Q: What is the target?

A: An RNA ligase domain-containing protein, and the binder is a nanobody. Every structure and binding effect here is predicted, and none is measured.

Q: The target sequence is: MAAYHKIQTVFLRDPAAHYATVLEGQFVTPEFEYLKQNTWMFTEKVDGTNIQVQWNRESVEFAEKTDRVDIPTCLREKLQEMFAPEVFLPWEAPALTLYGEGYGARIQRGGGTYIPDGCSFILFDVLVKGIWLERQDVEDIANKLHLQVVPLVGKGTLYKAIEMVKRGYPSQLRRTPPEGIVMRPEVELRDRHGERIITKLKMKDFAR

The starting nanobody is: EVQLVESGGGLVQAGGSLRLSCVASGINVGDDSLAWYRQPPGNERDWVATIIDDSIRYADSVKGRFTVSRDNAKNTLYLQMNSLEPEDTATYYCWDADNLIWGQGTLVTVSS

Predicted complex (target, then binder):
């Protein structure tokens, strides 16, 4: 079972503030600093729980990233409805893992702002035979499976993304402010240790 | 200086159509990440549609009824709204994600 890698924030957190605030200008990795002026694609960060949906060509399994096996009942029932084997078989889907956010009522304190009385799943990555699919192919899979994909909300440098979280940007998924932004280089890049280059910002880390 | 100016709103009966325009200055409509939002009376802004590069996305509530397009020669973003329903009544806003700028809005009222 391939766990989804931890996405680091752009800046280091301040140990003197018990990691509650960020040290603006102090990048977590050299790669973020090196690529800070490059163009990144920005997607809306959804406030929920990380879910893996694994298709092995015969059956479907679900897992939560935190190593807890207790997916909320509302969400588990929705996942079973969305991802019955019948949605994979007609197009002879290869073995793959879908990575997404489970969200909605009773998931995180504010989940009802997305869906007042239900749960859903929104896709952000697909892994096929050790290869992370590019956005266009993730969207194609989502269309085949009738899934939403985390919305594109902009593009630009890491500084543009920081400006967006400081000034606020309008959510595409709810009527209240968004949780944050996930940023990826326009093309899939890896650091010197072979890890994907991907980062995030939370609105609350830059609140007034 | 970047400005977005919406127009084309008005009163229309249910089932009718309207085309909204968002005329831009100080940017290139063809290259920017742009969106339409709407604010129903007494409510907060709600996403309608987004165009980033060649990718166009619609809210479920408007899919199949609304269409986004650009006219680069006129530096204008359009929202074609068909089969209008009373629930589409709102002030419609253009959003530019690259410049973090809203237009002033244009009011659409759909009567029963």
């Amino acid at each position: 079972m391939a766990a989804y890698h931890k996405i680091q924030t752009v800046f280091l957190r301040d140990p003197a503030a018990h990691y509650a605030t960020v040290l603006e200008g102090q990048f977590v990795t050299p790669e973020f600093e090196y690529l800070k002026q490059n163009t990144w694609m920005f997607t809306e960060k959804v406030d929920g729980t990380n879910i893996q949906v694994q298709w092995n060509r015969e059956s479907v399994e679900f897992a939560e990233k935190t190593d807890r096996v207790d997916i909320p009942t509302c969400l588990r029932e929705k996942l079973q409805e969305m991802f019955a084997p019948e949605v994979f078989l007609p197009w002879e889907a290869p073995a793959l893992t879908l990575y997404g956010e489970g969200y909605g009522a009773r998931i995180q304190r504010g989940g009802g702002t997305y869906i007042p009385d239900g749960c859903s799943f929104i896709l952000f990555d697909v892994l096929v035979k050790g290869i992370w699919l590019e956005r266009q192919d993730v969207e194609d899979i989502a269309n085949k499976l009738h899934l939403q994909v985390v919305p594109l909300v902009g593009k630009g440098t890491l500084y543009k993304a920081i400006e967006m979280v400081k000034r606020g940007y309008p959510s595409q998924l709810r009527r209240t402010p968004p949780e944050g932004i996930v940023m990826r280089p326009e093309v899939e890049l890896r650091d010197r240790h072979g890890e994907r280059i991907i980062t995030k910002l939370k609105m609350k880390d830059f609140a007034r | 200086e970047v400005q977005l100016v919406e127009s084309g709103g008005g009163l229309v009966q249910a089932g009718g159509s309207l085309r909204l325009s968002c005329v831009a200055s100080g940017i290139n409509v063809g290259d920017d990440s742009l969106a339409w939002y709407r604010q129903p009376p007494g409510n907060e802004r709600d996403w309608v549609a987004t165009i980033i590069d060649d990718s166009i996305r619609y809210a479920d509530s408007v899919k199949g009824r609304f269409t986004v397009s650009r006219d680069n020669a006129k530096n204008t973003l359009y929202l074609q709204m068909n089969s209008l329903e009373p629930e589409d009544t709102a002030t419609y806003y253009c959003w530019d994600a690259d410049n973090l700028i809203w237009g002033q809005g244009t009011l659409v009222t759909v009567s029963s």

Where is the site?

A: It spans target strand residues V153 to K155, helix residues including K160, E163, M164 and R167, and a loop from G168 to R175. The nanobody's CDR2 meets the strand, its CDR3 the helix and loop, and its framework the loop. Numbering is sequential along each chain, with no antibody scheme.

Q: Does a nanobody mutant with S33R, S55R, R57K and N99Y bind more tightly or more loosely than the start?

A: Far more loosely, the predictions say. Originally, binder R57 forms a salt bridge with target E139, while the other edited positions only graze the target. The mutant has no reliable placement, so no single edit can be blamed.

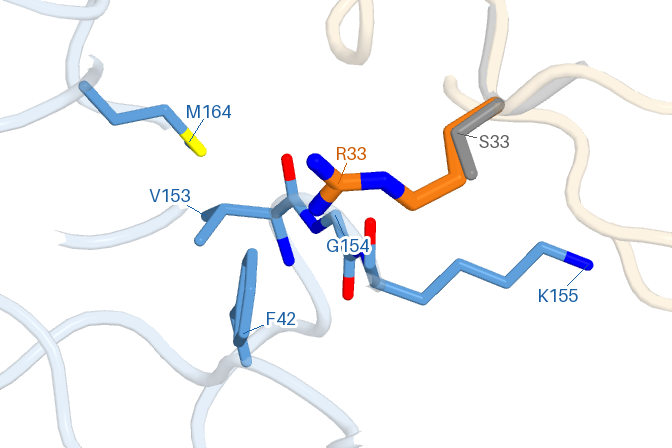
S33R overlaid on the earlier pose, with the old side chain gray, the new one orange and target residues, including G154 and K155, blue. Throughout, dashed lines are the polar contacts of just the one model drawn; the description keeps to bonds found in a majority of the models.

Q: Would I52T, D53S, S55Y and N99R mature affinity?

A: No, they sharply erode predicted affinity. In CDR2, I52 rests against target L152 and V153, and D53 pairs with target K155. Small polar replacements could forfeit both hydrophobic contact and charge pairing, though the new arrangement is uncertain.

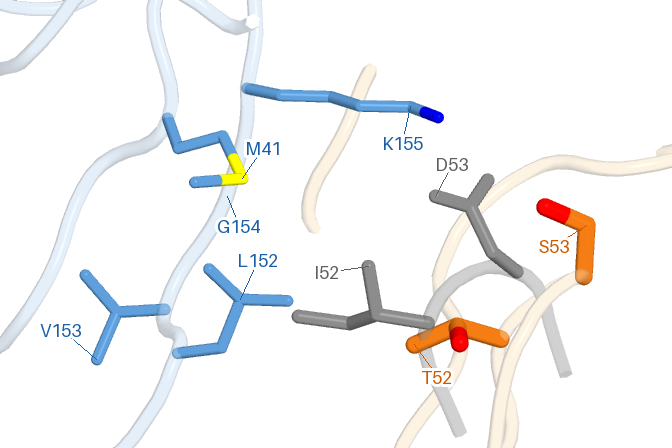
I52T and D53S beside target L152, V153 and K155.

Q: Does the mutant with D31W and S55H outperform the start?

A: No, it is predicted to underperform badly. Binder D31 and S55 only brush target K155 and E139, respectively. Rings may be too bulky at these margins, but there is no dependable pose to show it.

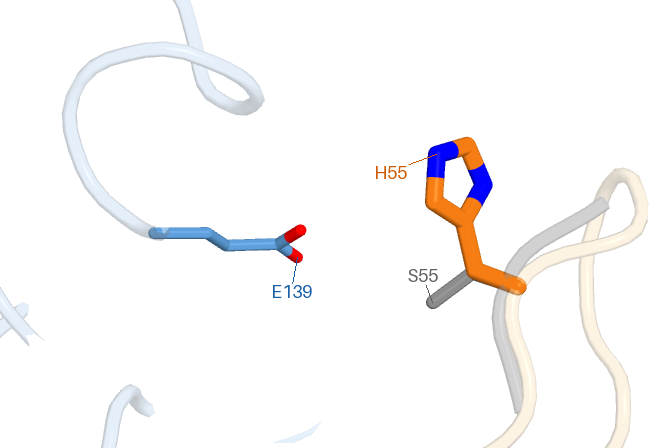
S55H overlaid on the earlier pose, near target E139.

Q: Does L100Y improve, impair or maintain binding?

A: It is expected to impair it greatly. L100, in CDR3, lies against target E163, M164 and R167, and its backbone hydrogen-bonds to R167. The mutant finds no convincing fit, perhaps because tyrosine is too long and polar for that helix surface.

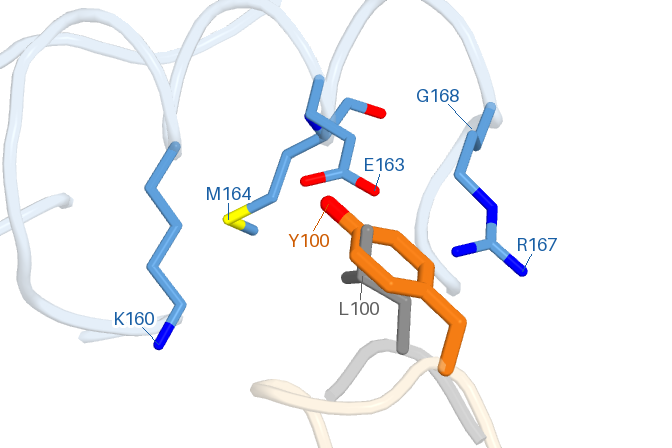
L100Y beside target E163, M164 and R167.

Q: How would you describe the impact of T50S?

A: Strongly negative, by prediction. T50, in CDR2, hydrogen-bonds to target Q172. Serine keeps the hydroxyl, yet the pose becomes uncertain, suggesting that threonine's methyl group helps orient the bond or support the local structure.

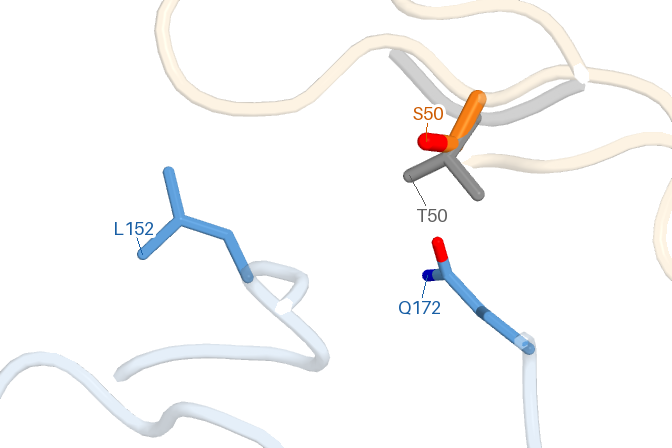
T50S beside target L152 and Q172.

Q: What does D98E do to affinity?

A: It raises predicted affinity, and this mutant becomes the best design so far. Both residues at this CDR3 position carry a negative charge and hydrogen-bond to target K160 through their backbone, so the contacts leave the gain unexplained.

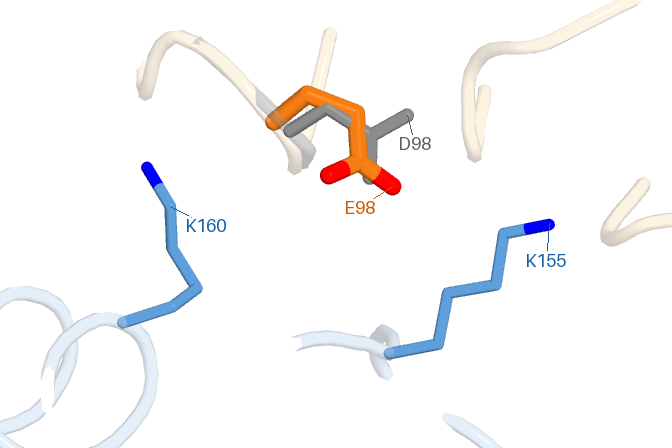
D98E beside target K155 and K160.

Q: With N99D added, is binding tighter or looser?

A: Looser in the model, so N99 stays. This CDR3 asparagine only skims target R167, whereas aspartate gains a backbone hydrogen bond to it. That seemingly helpful contact does not explain the loss.

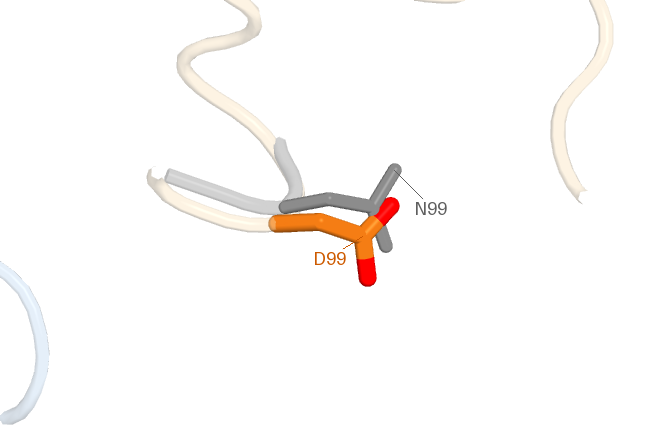
N99D, with no target residue close enough to draw.

Q: Would R57Y count as affinity-maturing?

A: No, computed affinity drops steeply. In the best design so far, CDR2's R57 sits near the similarly positive target R135. Removing that repulsion sounds useful, but the mutant cannot be placed confidently, and the cause is unclear.

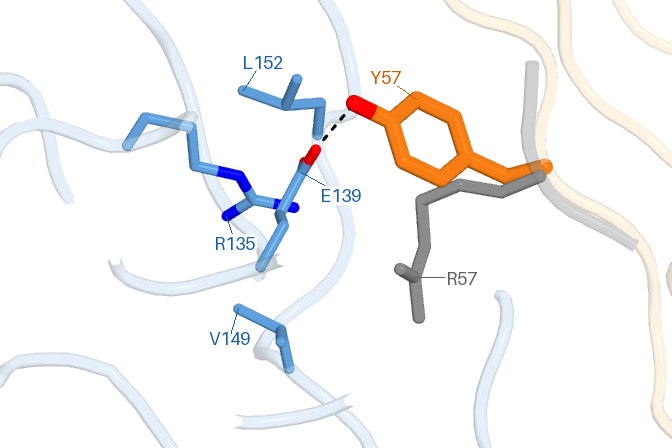
R57Y beside target R135, E139 and L152.

Q: Does combining D31N, D53Y, W95R and L100N beat the best design so far?

A: No, it is predicted to fall far short, with no trustworthy pose. The edits remove the acid paired with target K155, the ring against target Y169 and P170, and the leucine on the helix. Any of these losses could matter.

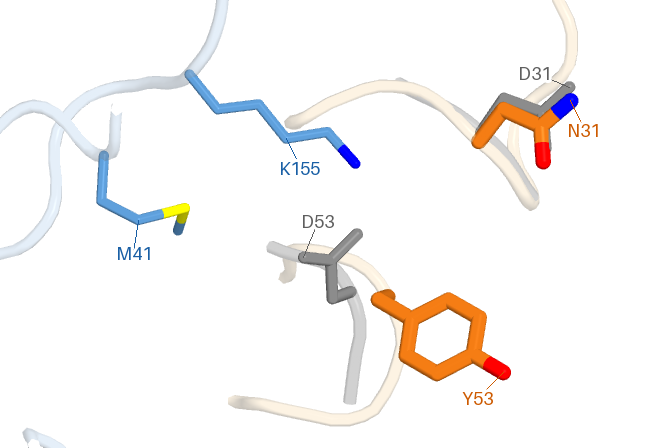
D53Y and D31N overlaid on the earlier pose, near target M41 and K155.

Q: What is your estimate for E98P?

A: Severely impaired binding is expected. Binder E98 holds target K160 through its backbone. Proline restricts backbone angles and lacks an amide hydrogen, so it may distort CDR3, which would fit the absence of a clear pose.

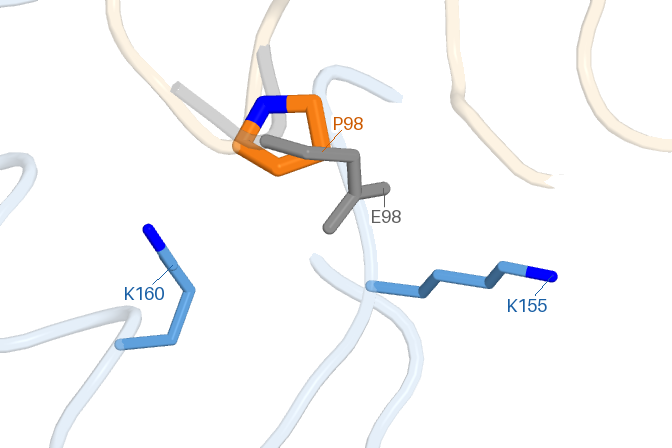
E98P overlaid on the earlier pose, near target K155 and K160.

Q: What impact do S33G, D53N, A97P and L100I have together?

A: A very negative one on modelled binding. G33 loses a faint contact with the target strand, and N53 trades the salt bridge to target K155 for a hydrogen bond. P97 settles against target V153 and G154, while I100 keeps leucine's contacts. Lost charge pairing or altered loop shape may be responsible, but neither is isolated.

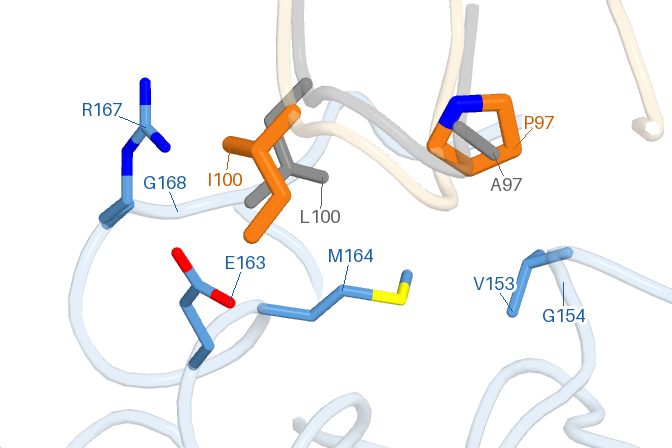
L100I and A97P beside target V153, G154, M164 and R167.

Q: What does L100N alone do to affinity?

A: It greatly reduces predicted affinity and leaves the placement unresolved. Asparagine is near leucine's size but polar, so target M164 and the carbon stretches of E163 and R167 probably prefer a hydrophobic partner.

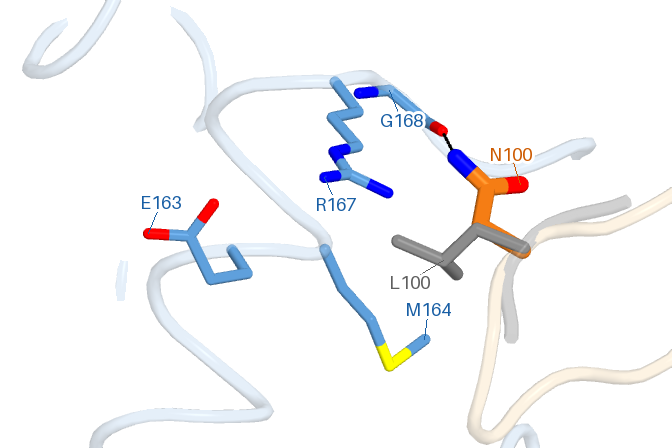
L100N beside target E163, M164 and R167.

Q: Do D53Q and E98N tighten or loosen binding?

A: They are predicted to tighten it, and both carry forward. Q53 gives up the salt bridge but still leans on target K155, and a hydrogen bond to target E186 replaces an acid-to-acid approach. N98 keeps the backbone bond to target K160. Relieved repulsion may help, though neither edit can be credited alone.

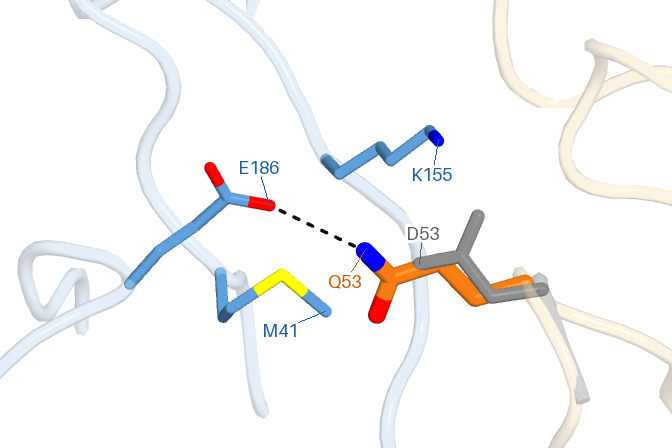
D53Q beside target M41, K155 and E186.

Q: Would L100F mature affinity from there?

A: No, it erodes modelled affinity. The ring still covers target E163, M164 and R167, but the backbone bond to R167 disappears. Binder W95 also loses target Y169, although binder D60 gains a hydrogen bond to target Q148. The extra bulk seems to shift the interface.

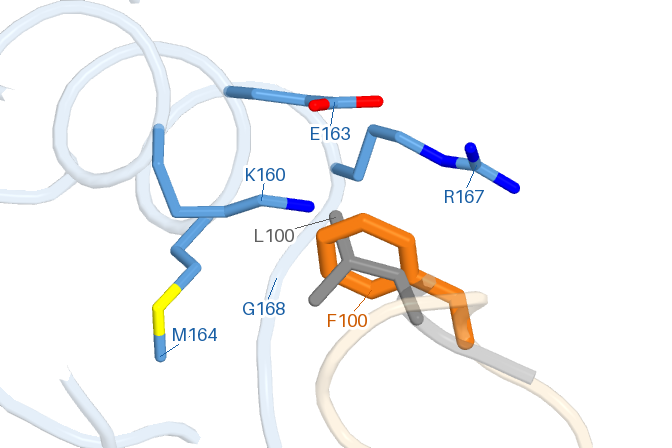
L100F beside target E163, M164 and R167.

Q: Does I52F with L100F outperform the best design so far?

A: No, it underperforms in the prediction. F52 keeps target L152 and exchanges V153 for M41, G154 and K155, while F100 also reaches target K160. The bond to target R167 and the contact between binder W95 and target Y169 are again missing, and broader packing apparently does not compensate.

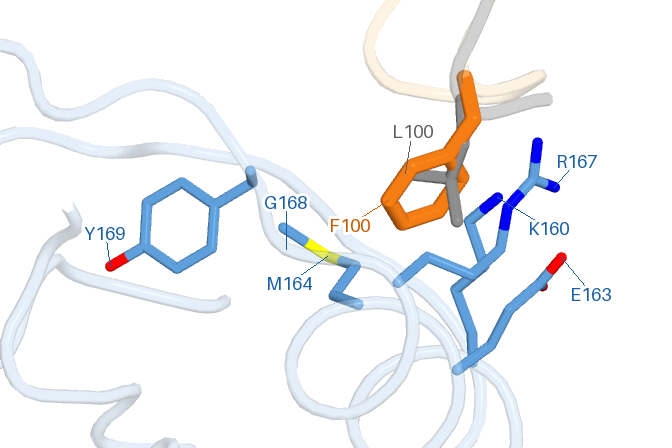
L100F beside target K160, M164, R167 and Y169.

Q: Does D54R improve, impair or maintain binding?

A: It improves computed binding and is kept. Neither residue at this CDR2 position touches the target steadily, so direct contacts offer no explanation. The charge reversal might act at longer range or through loop shape.

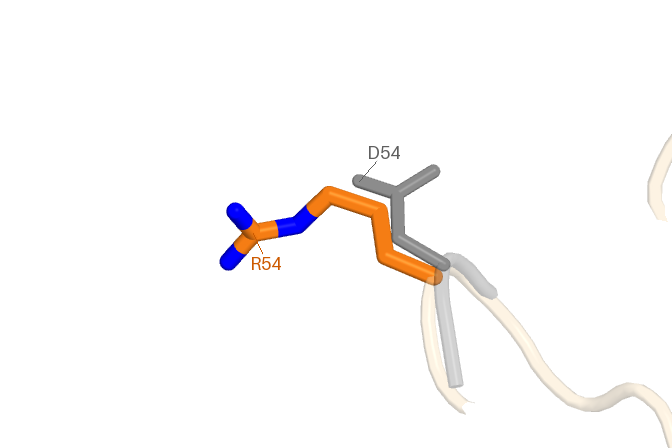
D54R, with no target residue close enough to draw.

Q: How would you describe the impact of D32N, Q53D, R57Y and N99D?

A: Positive, by prediction, and all are kept. Binder R57 had come to touch target P151 and hydrogen-bond to Q172. Y57 instead lies against target L152 and E139 and hydrogen-bonds to E139, which suits a ring with a polar tip. D53 regains its salt bridge to target K155, along with its closeness to negative E186. Binder position 32 still lacks steady contact, and 99 still grazes target R167. R57Y and N99D each hurt alone earlier, so their effects seem to depend on the surrounding sequence.

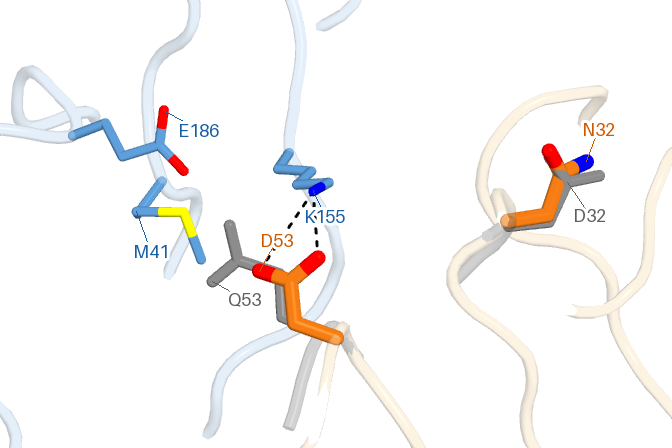
Q53D and D32N with target M41, K155 and E186.

Q: Which design is best overall?

A: That last mutant, predicted to bind far better than the start. It carries D32N, D54R, R57Y, D98N and N99D, and its sequence is: EVQLVESGGGLVQAGGSLRLSCVASGINVGDNSLAWYRQPPGNERDWVATIIDRSIYYADSVKGRFTVSRDNAKNTLYLQMNSLEPEDTATYYCWDANDLIWGQGTLVTVSS

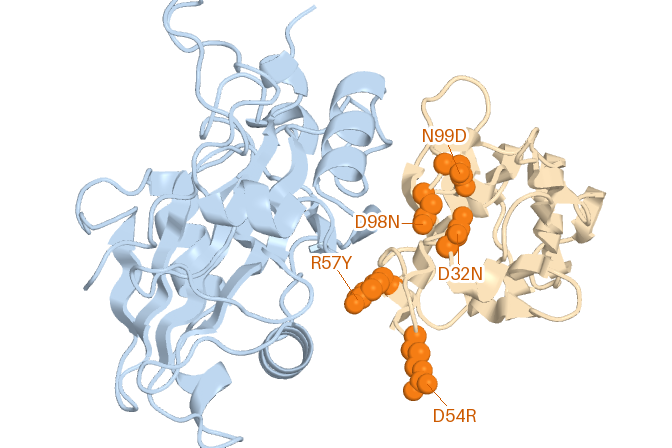
The final complex, with the target pale blue, the binder pale orange and side chains that differ from the start as orange spheres.

Q: What does this target want from a binder?

A: The predictions favor hydrophobic side chains of fitting size: L100 on the target helix, I52 on the strand, and W95 on target Y169 and P170. The unedited framework adds Y37 and W102 on target P170, W47 on Q172, and E44 and D46 at R175.

Around these, they favor binder T50 bonding to target Q172, aspartate or glutamine at 53 beside target K155, and a backbone at 98 that can bond to target K160. Arginine is favored at 54, and tyrosine at 57 only in the final combination. They disfavor aromatic or polar residues at 100, proline at 98 and serine at 50.